A protein surface that mixes charged side chains with exposed backbone poses a chemical problem: any partner must displace water from polar groups and offer something comparable in return. Here that surface belongs to a nitroreductase/quinone reductase family protein from an unclassified Streptomyces, and the partner is an antibody Fv. All structures and binding changes described come from computational prediction, with none measured in the laboratory.

Target sequence: MTSSIEEIITRFRANGGEVGGPFAGKHILLLHTVGRRSGQPLVNPLLYLTEGEALVVAGVNGGAEHDPQWVADLVAAGRATVELPDRQVVVRPYVLRGGDEYDRLYVRLLEYWSDLRAYSARAPRTIPIIKLERLAPAGCRVA

Starting antibody: VH: QVQLTESGPGLVAPSQSLSITCTVSGFSLTKYPIHWVRQPPGKGLEWLVVIYIEGDANYNSALKSRLSISKDNSKSQVFLKMNSLQTDDTAMYYCARGITMDYWGQGTTLTVSS VL: DIELTQSPATLSVTPGDSVSLSCRASQSVGSILHWYQQKSHESPRLLIKYASTLESGIPSRFSGSGSGTDFTLSINSVETEDFGMYFCQQYTDEYATFGGGTKLEIK

Co-folded model of the target and the binder:
């Protein structure tokens, strides 16, 4: 039933970002992180929505007791590369765990992905919402 | 069958402009970014520019003031222009597809000479 | 800009030898590093993507390893068609750079 992370990454890269299965028709990004202790590169496929120029993701971890490790790794690094179907961009994280902006984005995420309600109910924590804010590219753009 | 084909002027005088075209087939420019890369005779590869599916672009910063790129999705063509050519712009010019540059054209030679 | 330094500049070998080519990045590129082969008078050809993933149609004697700043392309039992130039490339922030290349030539 559930595809492995490696299968999802392979499909993403082979099919212009489309991974199929339970993610059919959803926007997926690949978040590249480095394990804080292991030093190993990790690739994290995540559902996302856009708000302005920011990419918005959630640390759902299947509703488990703890945040997924990539949240801590991302915060520790202060920046990461996001792989999109046509480009790779550098972002900085802004973690939200409550408040008015959290509540607004949670509603937007829920409208986009209704399964979030069940995961939130299962989790014995507040699911963090992370805004990934685009840094300017190393080169310059010409409009 | 994925194919990219570059076409350009061959020989250009110094101070003039380069205009080259990448014509693609077997895929849509609405689905893949296109890169331009050059290679001076006997030397390595130098990345020039990428144009993305929405038409935005990012340029090699050392060449940015002389480069411009555009495309016509309906004609499956990408257009590269480089101004103020000098003899050290002599190179093979390639277009390449996608985030991994998985397909390359055969290249078109530009010679900048009086 | 992220600089990619390839070593050695030239590697002379006999067919049947196994070899390793090095690519070092000036800052971490994670696993976002690709390897290309260019034979004389030909366009570059993608061999390895994302540090270690073999491109479809590439012989299994080619492999890639590494992450962060240090990467290796390995050829197990070099064949005569493998002689040519090898380039590494990174593209982590909408800006691609290539290494200077390693020439693999017959001894």
């Amino acid at each position: 039933m559930t595809s492995s992370i490696e299968e999802i990454i392979t499909r993403f890269r082979a099919n212009g970002g489309e991974v199929g299965g339970p993610f059919a028709g959803k926007h997926i990004l690949l978040l590249h992180t480095v394990g804080r202790r292991s030093g190993q590169p990790l690739v994290n496929p995540l559902l996302y929505l856009t708000e302005g120029e920011a990419l918005v993701v959630a640390g759902v971890n299947g509703g488990a007791e703890h945040d997924p490790q990539w949240v801590a790794d991302l915060v520790a690094a202060g920046r990461a590369t996001v792989e999109l179907p046509d480009r790779q961009v550098v972002v900085r994280p802004y973690v939200l765990r409550g408040g008015d902006e959290y509540d607004r984005l949670y509603v937007r995420l829920l409208e986009y992905w209704s399964d979030l309600r069940a995961y939130s109910a299962r989790a014995p924590r507040t699911i963090p919402i992370i805004k990934l804010e685009r840094l300017a590219p190393a080169g310059c753009r010409v409009a | 069958q994925v194919q990219l084909t570059e076409s350009g002027p061959g020989l250009v005088a110094p101070s003039q402009s380069l205009s080259i075209t990448c014509t693609v087939s077997g895929f849509s420019l609405t689905k893949y970014p296109i890169h331009w890369v050059r290679q001076p005779p006997g030397k390595g590869l130098e990345w020039l520019v990428v144009i993305y599916i929405e038409g935005d672009a990012n340029y090699n910063s050392a060449l940015k003031s002389r480069l411009s790129i555009s495309k016509d999705n309906s004609k499956s063509q990408v257009f590269l222009k480089m101004n103020s050519l000098q003899t050290d712009d002599t190179a093979m010019y390639y277009c390449a597809r996608g985030i991994t540059m998985d397909y390359w054209g055969q290249g078109t030679t530009l010679t900048v000479s009086s | 800009d992220i600089e990619l330094t390839q070593s050695p500049a030239t590697l002379s070998v006999t067919p049947g030898d196994s070899v390793s080519l090095s690519c070092r990045a000036s800052q971490s590129v994670g696993s976002i590093l690709h390897w290309y082969q260019q034979k004389s008078h030909e366009s570059p050809r993608l061999l390895i993507k994302y540090a270690s993933t073999l491109e479809s149609g590439i012989p299994s004697r080619f492999s890639g390893s590494g992450s962060g700043t240090d990467f290796t392309l390995s050829i197990n039992s070099v064949e005569t068609e493998d002689f040519g130039m090898y380039f590494c490339q990174q593209y982590t922030d909408e800006y691609a750079t290539f290494g200077g290349g390693t020439k693999l030539e017959i001894k």

Numbering runs sequentially along each chain, not by an antibody convention. Antibody residues are marked heavy or light, and unmarked residues belong to the target. Each mutant is compared with the parent sequence, the best design up to that point.

The first mutant changes heavy isoleucine 53 to valine, light tyrosine 50 to alanine and light tyrosine 95 to tryptophan. The original residues contact, respectively, Asp86; Arg13 and Glu83; and Ala138 and Gly139. Following these replacements, the target is predicted to be bound far worse. No reliable binding arrangement emerges, so the contacts cannot identify a cause.

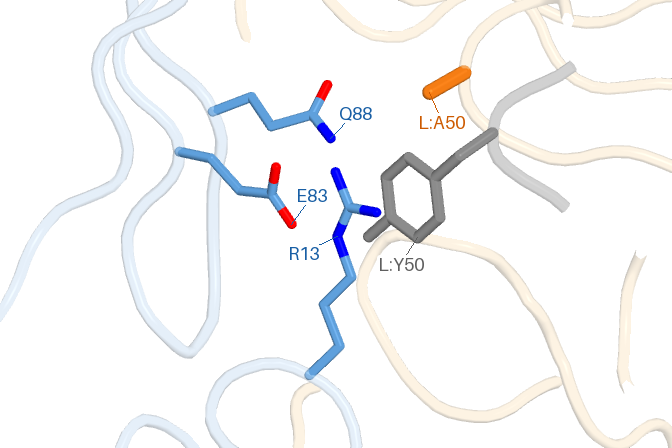
Light tyrosine 50 to alanine near Arg13, Glu83 and Gln88, with the old side chain gray, the new one orange and target residues blue. These views use one predicted model apiece and draw its polar contacts as dashes; some don't hold up in repeat predictions, and the text doesn't count them.

Heavy asparagine 58 to aspartate and heavy tyrosine 59 to phenylalanine alter residues that graze the Pro137–Arg141 region and lie against Val142, respectively. Next to the parent sequence, this mutant is predicted to bind about equally well and is not adopted. Neither new residue holds a lasting contact, suggesting that the original contacts contribute little.

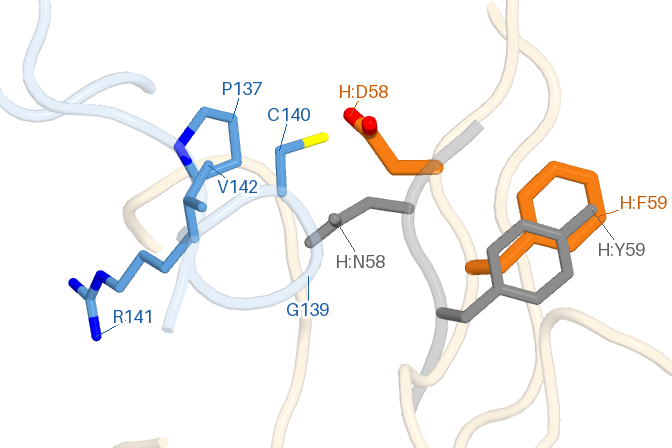
Heavy asparagine 58 to aspartate and tyrosine 59 to phenylalanine near Pro137 and Gly139–Val142.

Light glycine 30 to leucine is paired with light aspartate 93 to asparagine. The glycine has no steady partner, while the aspartate hydrogen-bonds to the backbone of Val90 and Ala138. Under these replacements, predicted affinity rises, and both enter the parent sequence. Light Leu30 covers His32 and Thr81, while light Asn93 bonds to the backbone of Gln88, Val90, Ala136 and Ala138. Added nonpolar contact and an amide able to donate hydrogen bonds may both help.

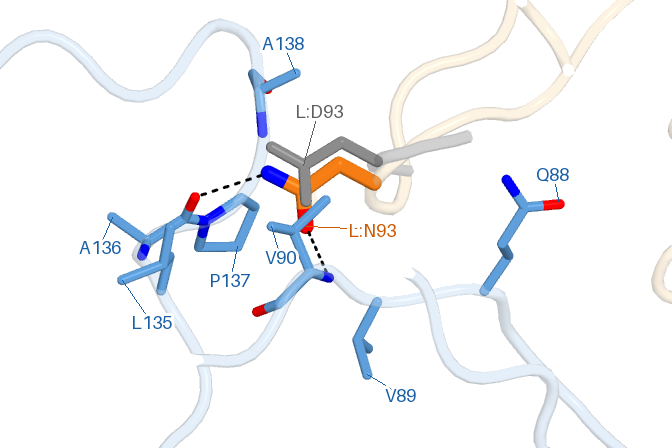
Light aspartate 93 to asparagine beside Gln88–Val90 and Leu135–Ala138.

Heavy tyrosine 52 to phenylalanine and heavy isoleucine 53 to arginine affect CDR-H2, where the tyrosine rests against Asp86 and Arg87 and the isoleucine brushes Asp86. In this mutant, the modelled interaction is weakened. The ring keeps its partners and the arginine reaches Gly16, Pro85 and Asp86, but light Leu30 leaves Thr81. The local gains may come at the expense of fit elsewhere.

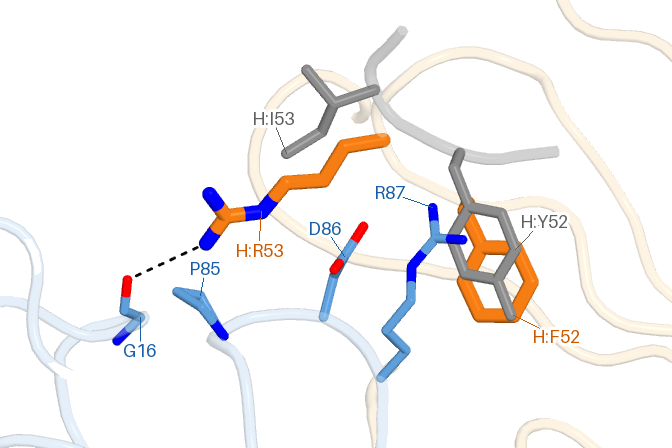
Heavy tyrosine 52 to phenylalanine and isoleucine 53 to arginine near Gly16 and Pro85–Arg87.

Heavy isoleucine 53 to tyrosine accompanies light tyrosine 50 to phenylalanine, at positions that graze Asp86 and contact Arg13, respectively. Following these replacements, the target is expected to be bound less well. Heavy Tyr53 bonds to the Pro85 backbone and light Phe50 touches Arg13 and Glu83, yet light Leu30 again leaves Thr81. These contacts do not clearly explain the decline.

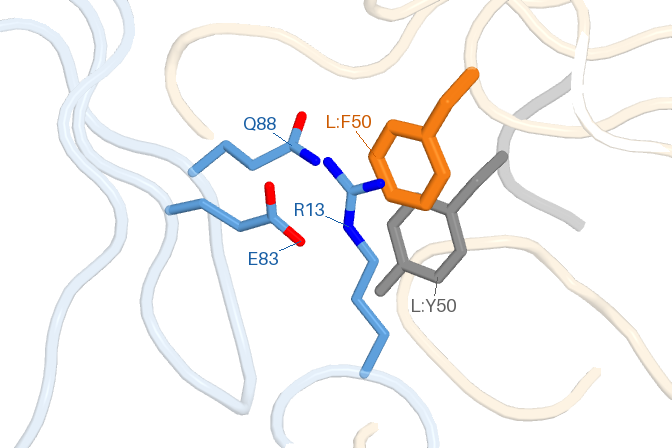
Light tyrosine 50 to phenylalanine near Arg13, Glu83 and Gln88.

Heavy aspartate 56 to alanine removes a carboxylate paired with Arg87, while heavy isoleucine 99 to leucine reshapes a CDR-H3 residue against Asp86 and Arg87. Next to the parent sequence, this mutant binds worse in the prediction. The leucine adds contact with Gln88, and heavy Glu54 takes over the salt bridge, though close to the like-charged Asp86. Either the altered branching or this exchange could be costly.

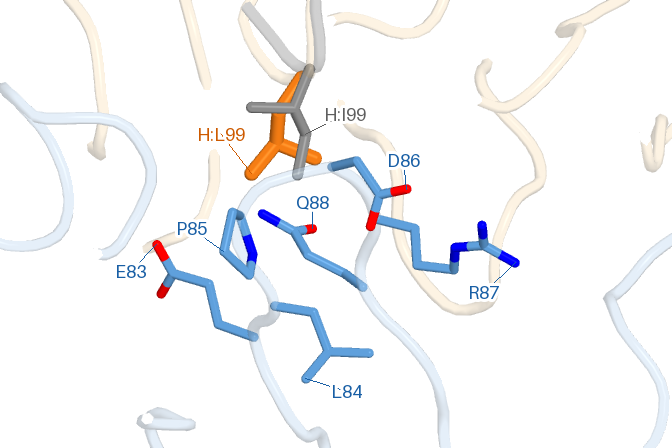
Heavy isoleucine 99 to leucine beside Glu83–Gln88.

In CDR-L3, light threonine 92 to isoleucine joins light tyrosine 95 to proline. The threonine hydrogen-bonds to Gln88, and the tyrosine lies over Ala138 and Gly139. Under these replacements, computed affinity falls sharply. The isoleucine touches Thr81 but has no hydroxyl for Gln88, and the proline only skims Ala138. Heavy-chain contacts with Ala138 and Gly139 also disappear, possibly because proline constrains the antibody loop.

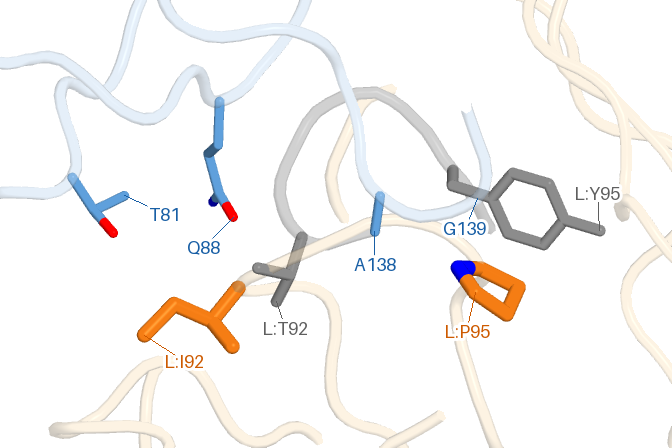
Light threonine 92 to isoleucine and tyrosine 95 to proline near Thr81, Gln88, Ala138 and Gly139.

Heavy aspartate 56 to alanine returns with heavy isoleucine 53 to serine, affecting the Arg87 salt bridge and a faint Asp86 contact. In this mutant, the predicted interaction is roughly preserved, and the parent sequence stands. The serine remains marginal, and heavy Glu54 again pairs with Arg87. Heavy Asp56 thus seems dispensable when a neighbor can substitute, which points tentatively to heavy Leu99 as the earlier liability.

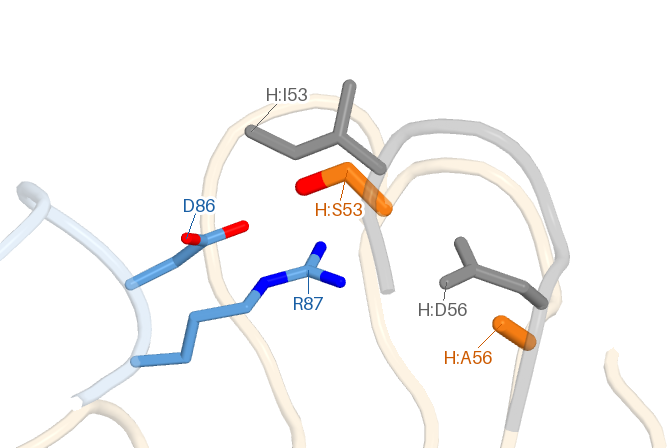
Heavy isoleucine 53 to serine and aspartate 56 to alanine near Asp86 and Arg87.

Heavy isoleucine 53 to arginine is now combined with heavy asparagine 58 to valine. The former residue grazes Asp86, and the latter bonds to the Ala138 backbone. Following these replacements, the target is predicted to be bound about as well, and neither is kept. The arginine pairs with Asp86, the valine meets Pro137, Gly139 and Arg141, and adjacent heavy residues form backbone bonds with Cys140 and Val142. Lost light-chain contacts with Thr81 and Pro137 may offset these gains.

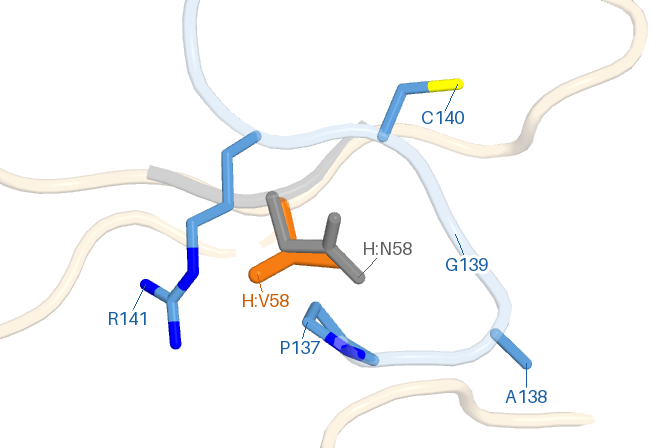
Heavy asparagine 58 to valine beside Pro137–Arg141.

Another mutant carries heavy tyrosine 52 to phenylalanine, heavy isoleucine 99 to proline and light isoleucine 32 to phenylalanine. Both heavy residues contact Asp86 and Arg87, and the light residue contacts Glu83 and Gln88. Next to the parent sequence, it is predicted to bind better, and all three are carried forward. Light Phe32 extends to His32, heavy Phe52 keeps its partners, and heavy Pro99 makes only glancing contact. Light Tyr91 and the heavy Ile53 backbone gain hydrogen bonds to Asp86. A closer fit there is plausible, though no single replacement can be credited.

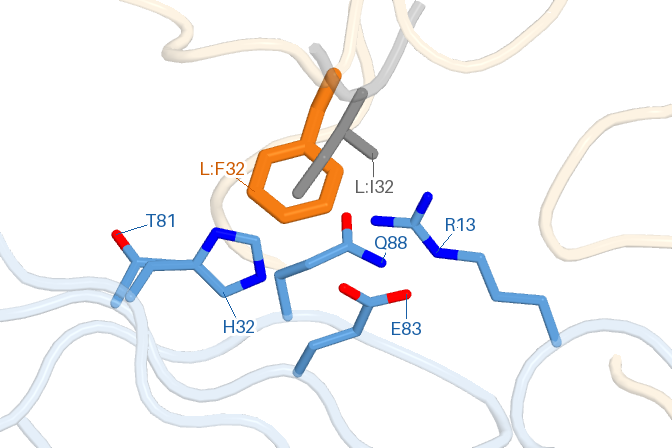
Light isoleucine 32 to phenylalanine among Arg13, His32, Thr81, Glu83 and Gln88.

Heavy isoleucine 53 to valine and light tyrosine 50 to arginine alter residues against Asp86 and Arg13, respectively. Under these replacements, modelled affinity drops. The new arginine sits near the like-charged Arg13, and both recently gained bonds to Asp86 vanish. Repulsion and loosened hydrogen bonding may each contribute.

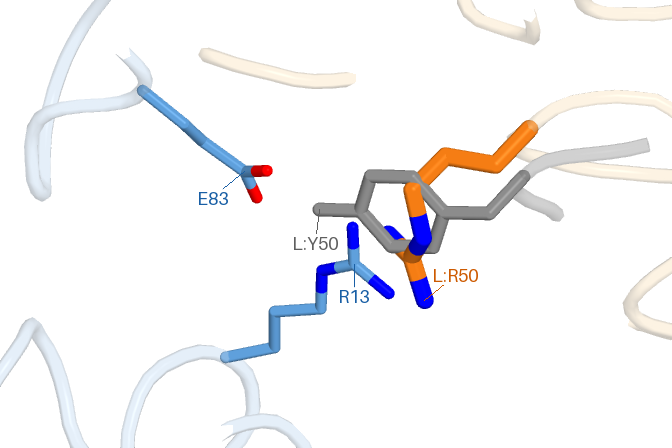
Light tyrosine 50 to arginine near Arg13 and Glu83.

Light threonine 92 to tyrosine and light tyrosine 95 to threonine exchange residues that now only brush Gln88 and Ala138, respectively. In this mutant, the predicted interaction is strengthened, and it becomes the parent sequence. Light Tyr92 lies against Thr81 and hydrogen-bonds to it, light Thr95 has no steady partner, and light Asn93 gains a backbone hydrogen bond with Gln88. The ring appears more useful in its new position, where it offers both surface and a hydroxyl.

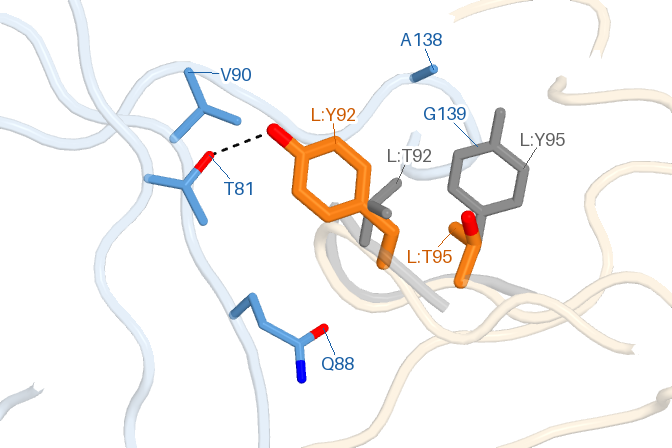
Light threonine 92 to tyrosine and tyrosine 95 to threonine near Thr81, Gln88, Val90, Ala138 and Gly139.

Light leucine 30 to glutamine alters the contact with His32 and Thr81, while light glutamate 94 to threonine replaces a residue that touches Val89 and pairs with Arg87 and Arg134. Following these replacements, the target is expected to be bound worse. The glutamine bonds to Thr81 but leaves His32, and the threonine merely grazes Pro137. Losing the salt bridges is a likely cost, as is the departure of light Tyr91 from Asp86.

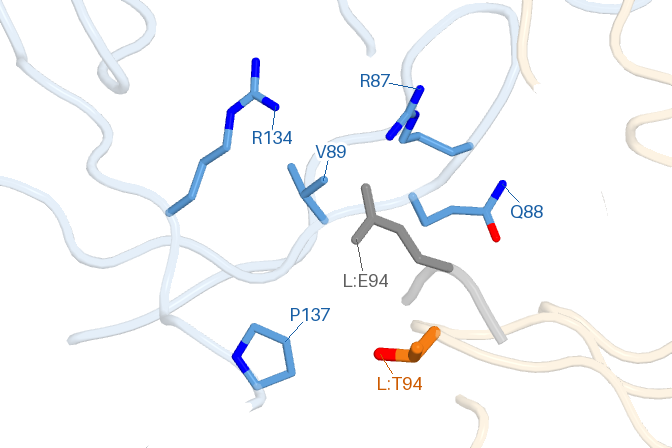
Light glutamate 94 to threonine near Arg87–Val89, Arg134 and Pro137.

Heavy proline 33 to glutamate, heavy tyrosine 59 to threonine and light tyrosine 91 to tryptophan come together. The proline and light tyrosine contact Asp86, while the heavy tyrosine has no steady partner. Next to the parent sequence, this mutant is computed to bind worse. The glutamate puts an acid against Asp86, the threonine stays uninvolved, and the tryptophan bonds through its backbone to Gln88. Light Glu94 loses Arg87, suggesting that charge or bulk disturbs the fit around this target loop.

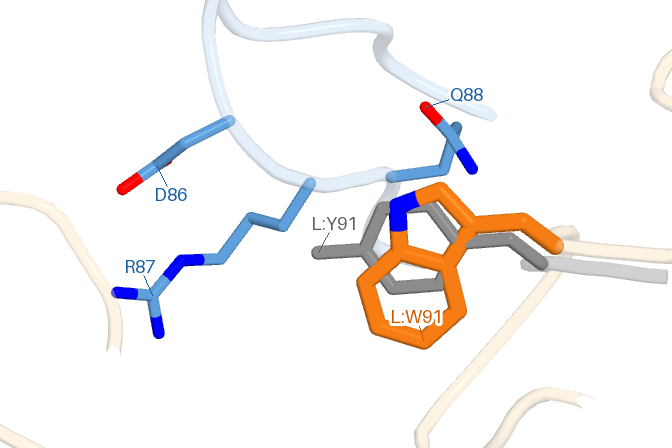
Light tyrosine 91 to tryptophan beside Asp86, Arg87 and Gln88.

Heavy phenylalanine 52 to glutamate and light tyrosine 91 to histidine alter rings that flank Asp86, the former also touching Arg87. Under these replacements, predicted affinity declines. The glutamate pairs with Arg87 but lies near Asp86, so attraction probably comes with repulsion. The shorter histidine loses the hydrogen bond to the Asp86 backbone.

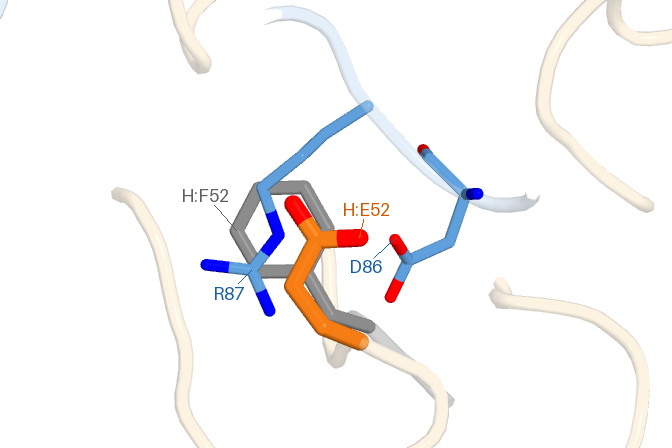
Heavy phenylalanine 52 to glutamate beside Asp86 and Arg87.

Heavy proline 33 to glutamine and heavy phenylalanine 52 to tyrosine change two residues against Asp86, with the ring also meeting Arg87. In this mutant, the modelled interaction is greatly weakened. The glutamine bonds to the Asp86 backbone, but heavy Ile53 and light Tyr91 lose their bonds to that residue. Because tyrosine was accommodated in earlier parents, losing the compact proline is the likelier cause, although this remains an inference.

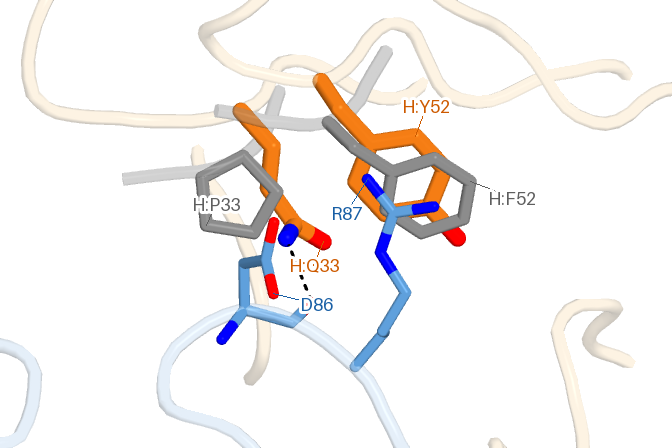
Heavy proline 33 to glutamine and phenylalanine 52 to tyrosine beside Asp86 and Arg87.

The best design overall carries heavy Phe52 and Pro99 with light Leu30, Phe32, Tyr92, Asn93 and Thr95. It is predicted to bind far better than the starting antibody, with a confidently modelled interface.

Final antibody: VH: QVQLTESGPGLVAPSQSLSITCTVSGFSLTKYPIHWVRQPPGKGLEWLVVIFIEGDANYNSALKSRLSISKDNSKSQVFLKMNSLQTDDTAMYYCARGPTMDYWGQGTTLTVSS VL: DIELTQSPATLSVTPGDSVSLSCRASQSVLSFLHWYQQKSHESPRLLIKYASTLESGIPSRFSGSGSGTDFTLSINSVETEDFGMYFCQQYYNETATFGGGTKLEIK

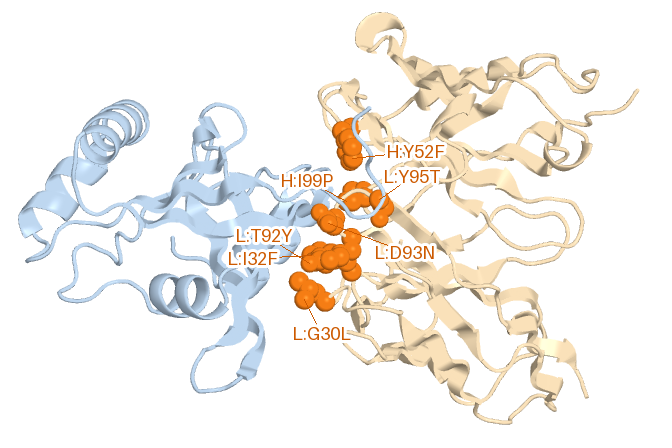
The final complex, with the target pale blue, the antibody pale orange and side chains that differ from the start as orange spheres.

For this target, the predictions favor a close fit around Asp86, Arg87 and Gln88, with the caution that every replacement was tested in combination. Asp86 is best served by uncharged neighbors: proline at heavy 33, phenylalanine at heavy 52, isoleucine at heavy 53 and a hydrogen-bonding tyrosine at light 91. Arg87 and Arg134 call for a glutamate at light 94, supported by a more replaceable acid at heavy 56. The surface around His32 and Thr81 suits leucine at light 30, phenylalanine at light 32 and tyrosine at light 92, while asparagine at light 93 fits along Gln88, Val90 and Pro137. Heavy 99 and light 95 accept compact residues that make little contact.

The predictions disfavor acids against Asp86, a positive charge facing Arg13 in place of light Tyr50, and tryptophan or proline at light 95. Extra contacts toward the target's C-terminal tail bring no evident benefit, and a new salt bridge or hydrogen bond appears to count for little when it displaces those already holding the central loop.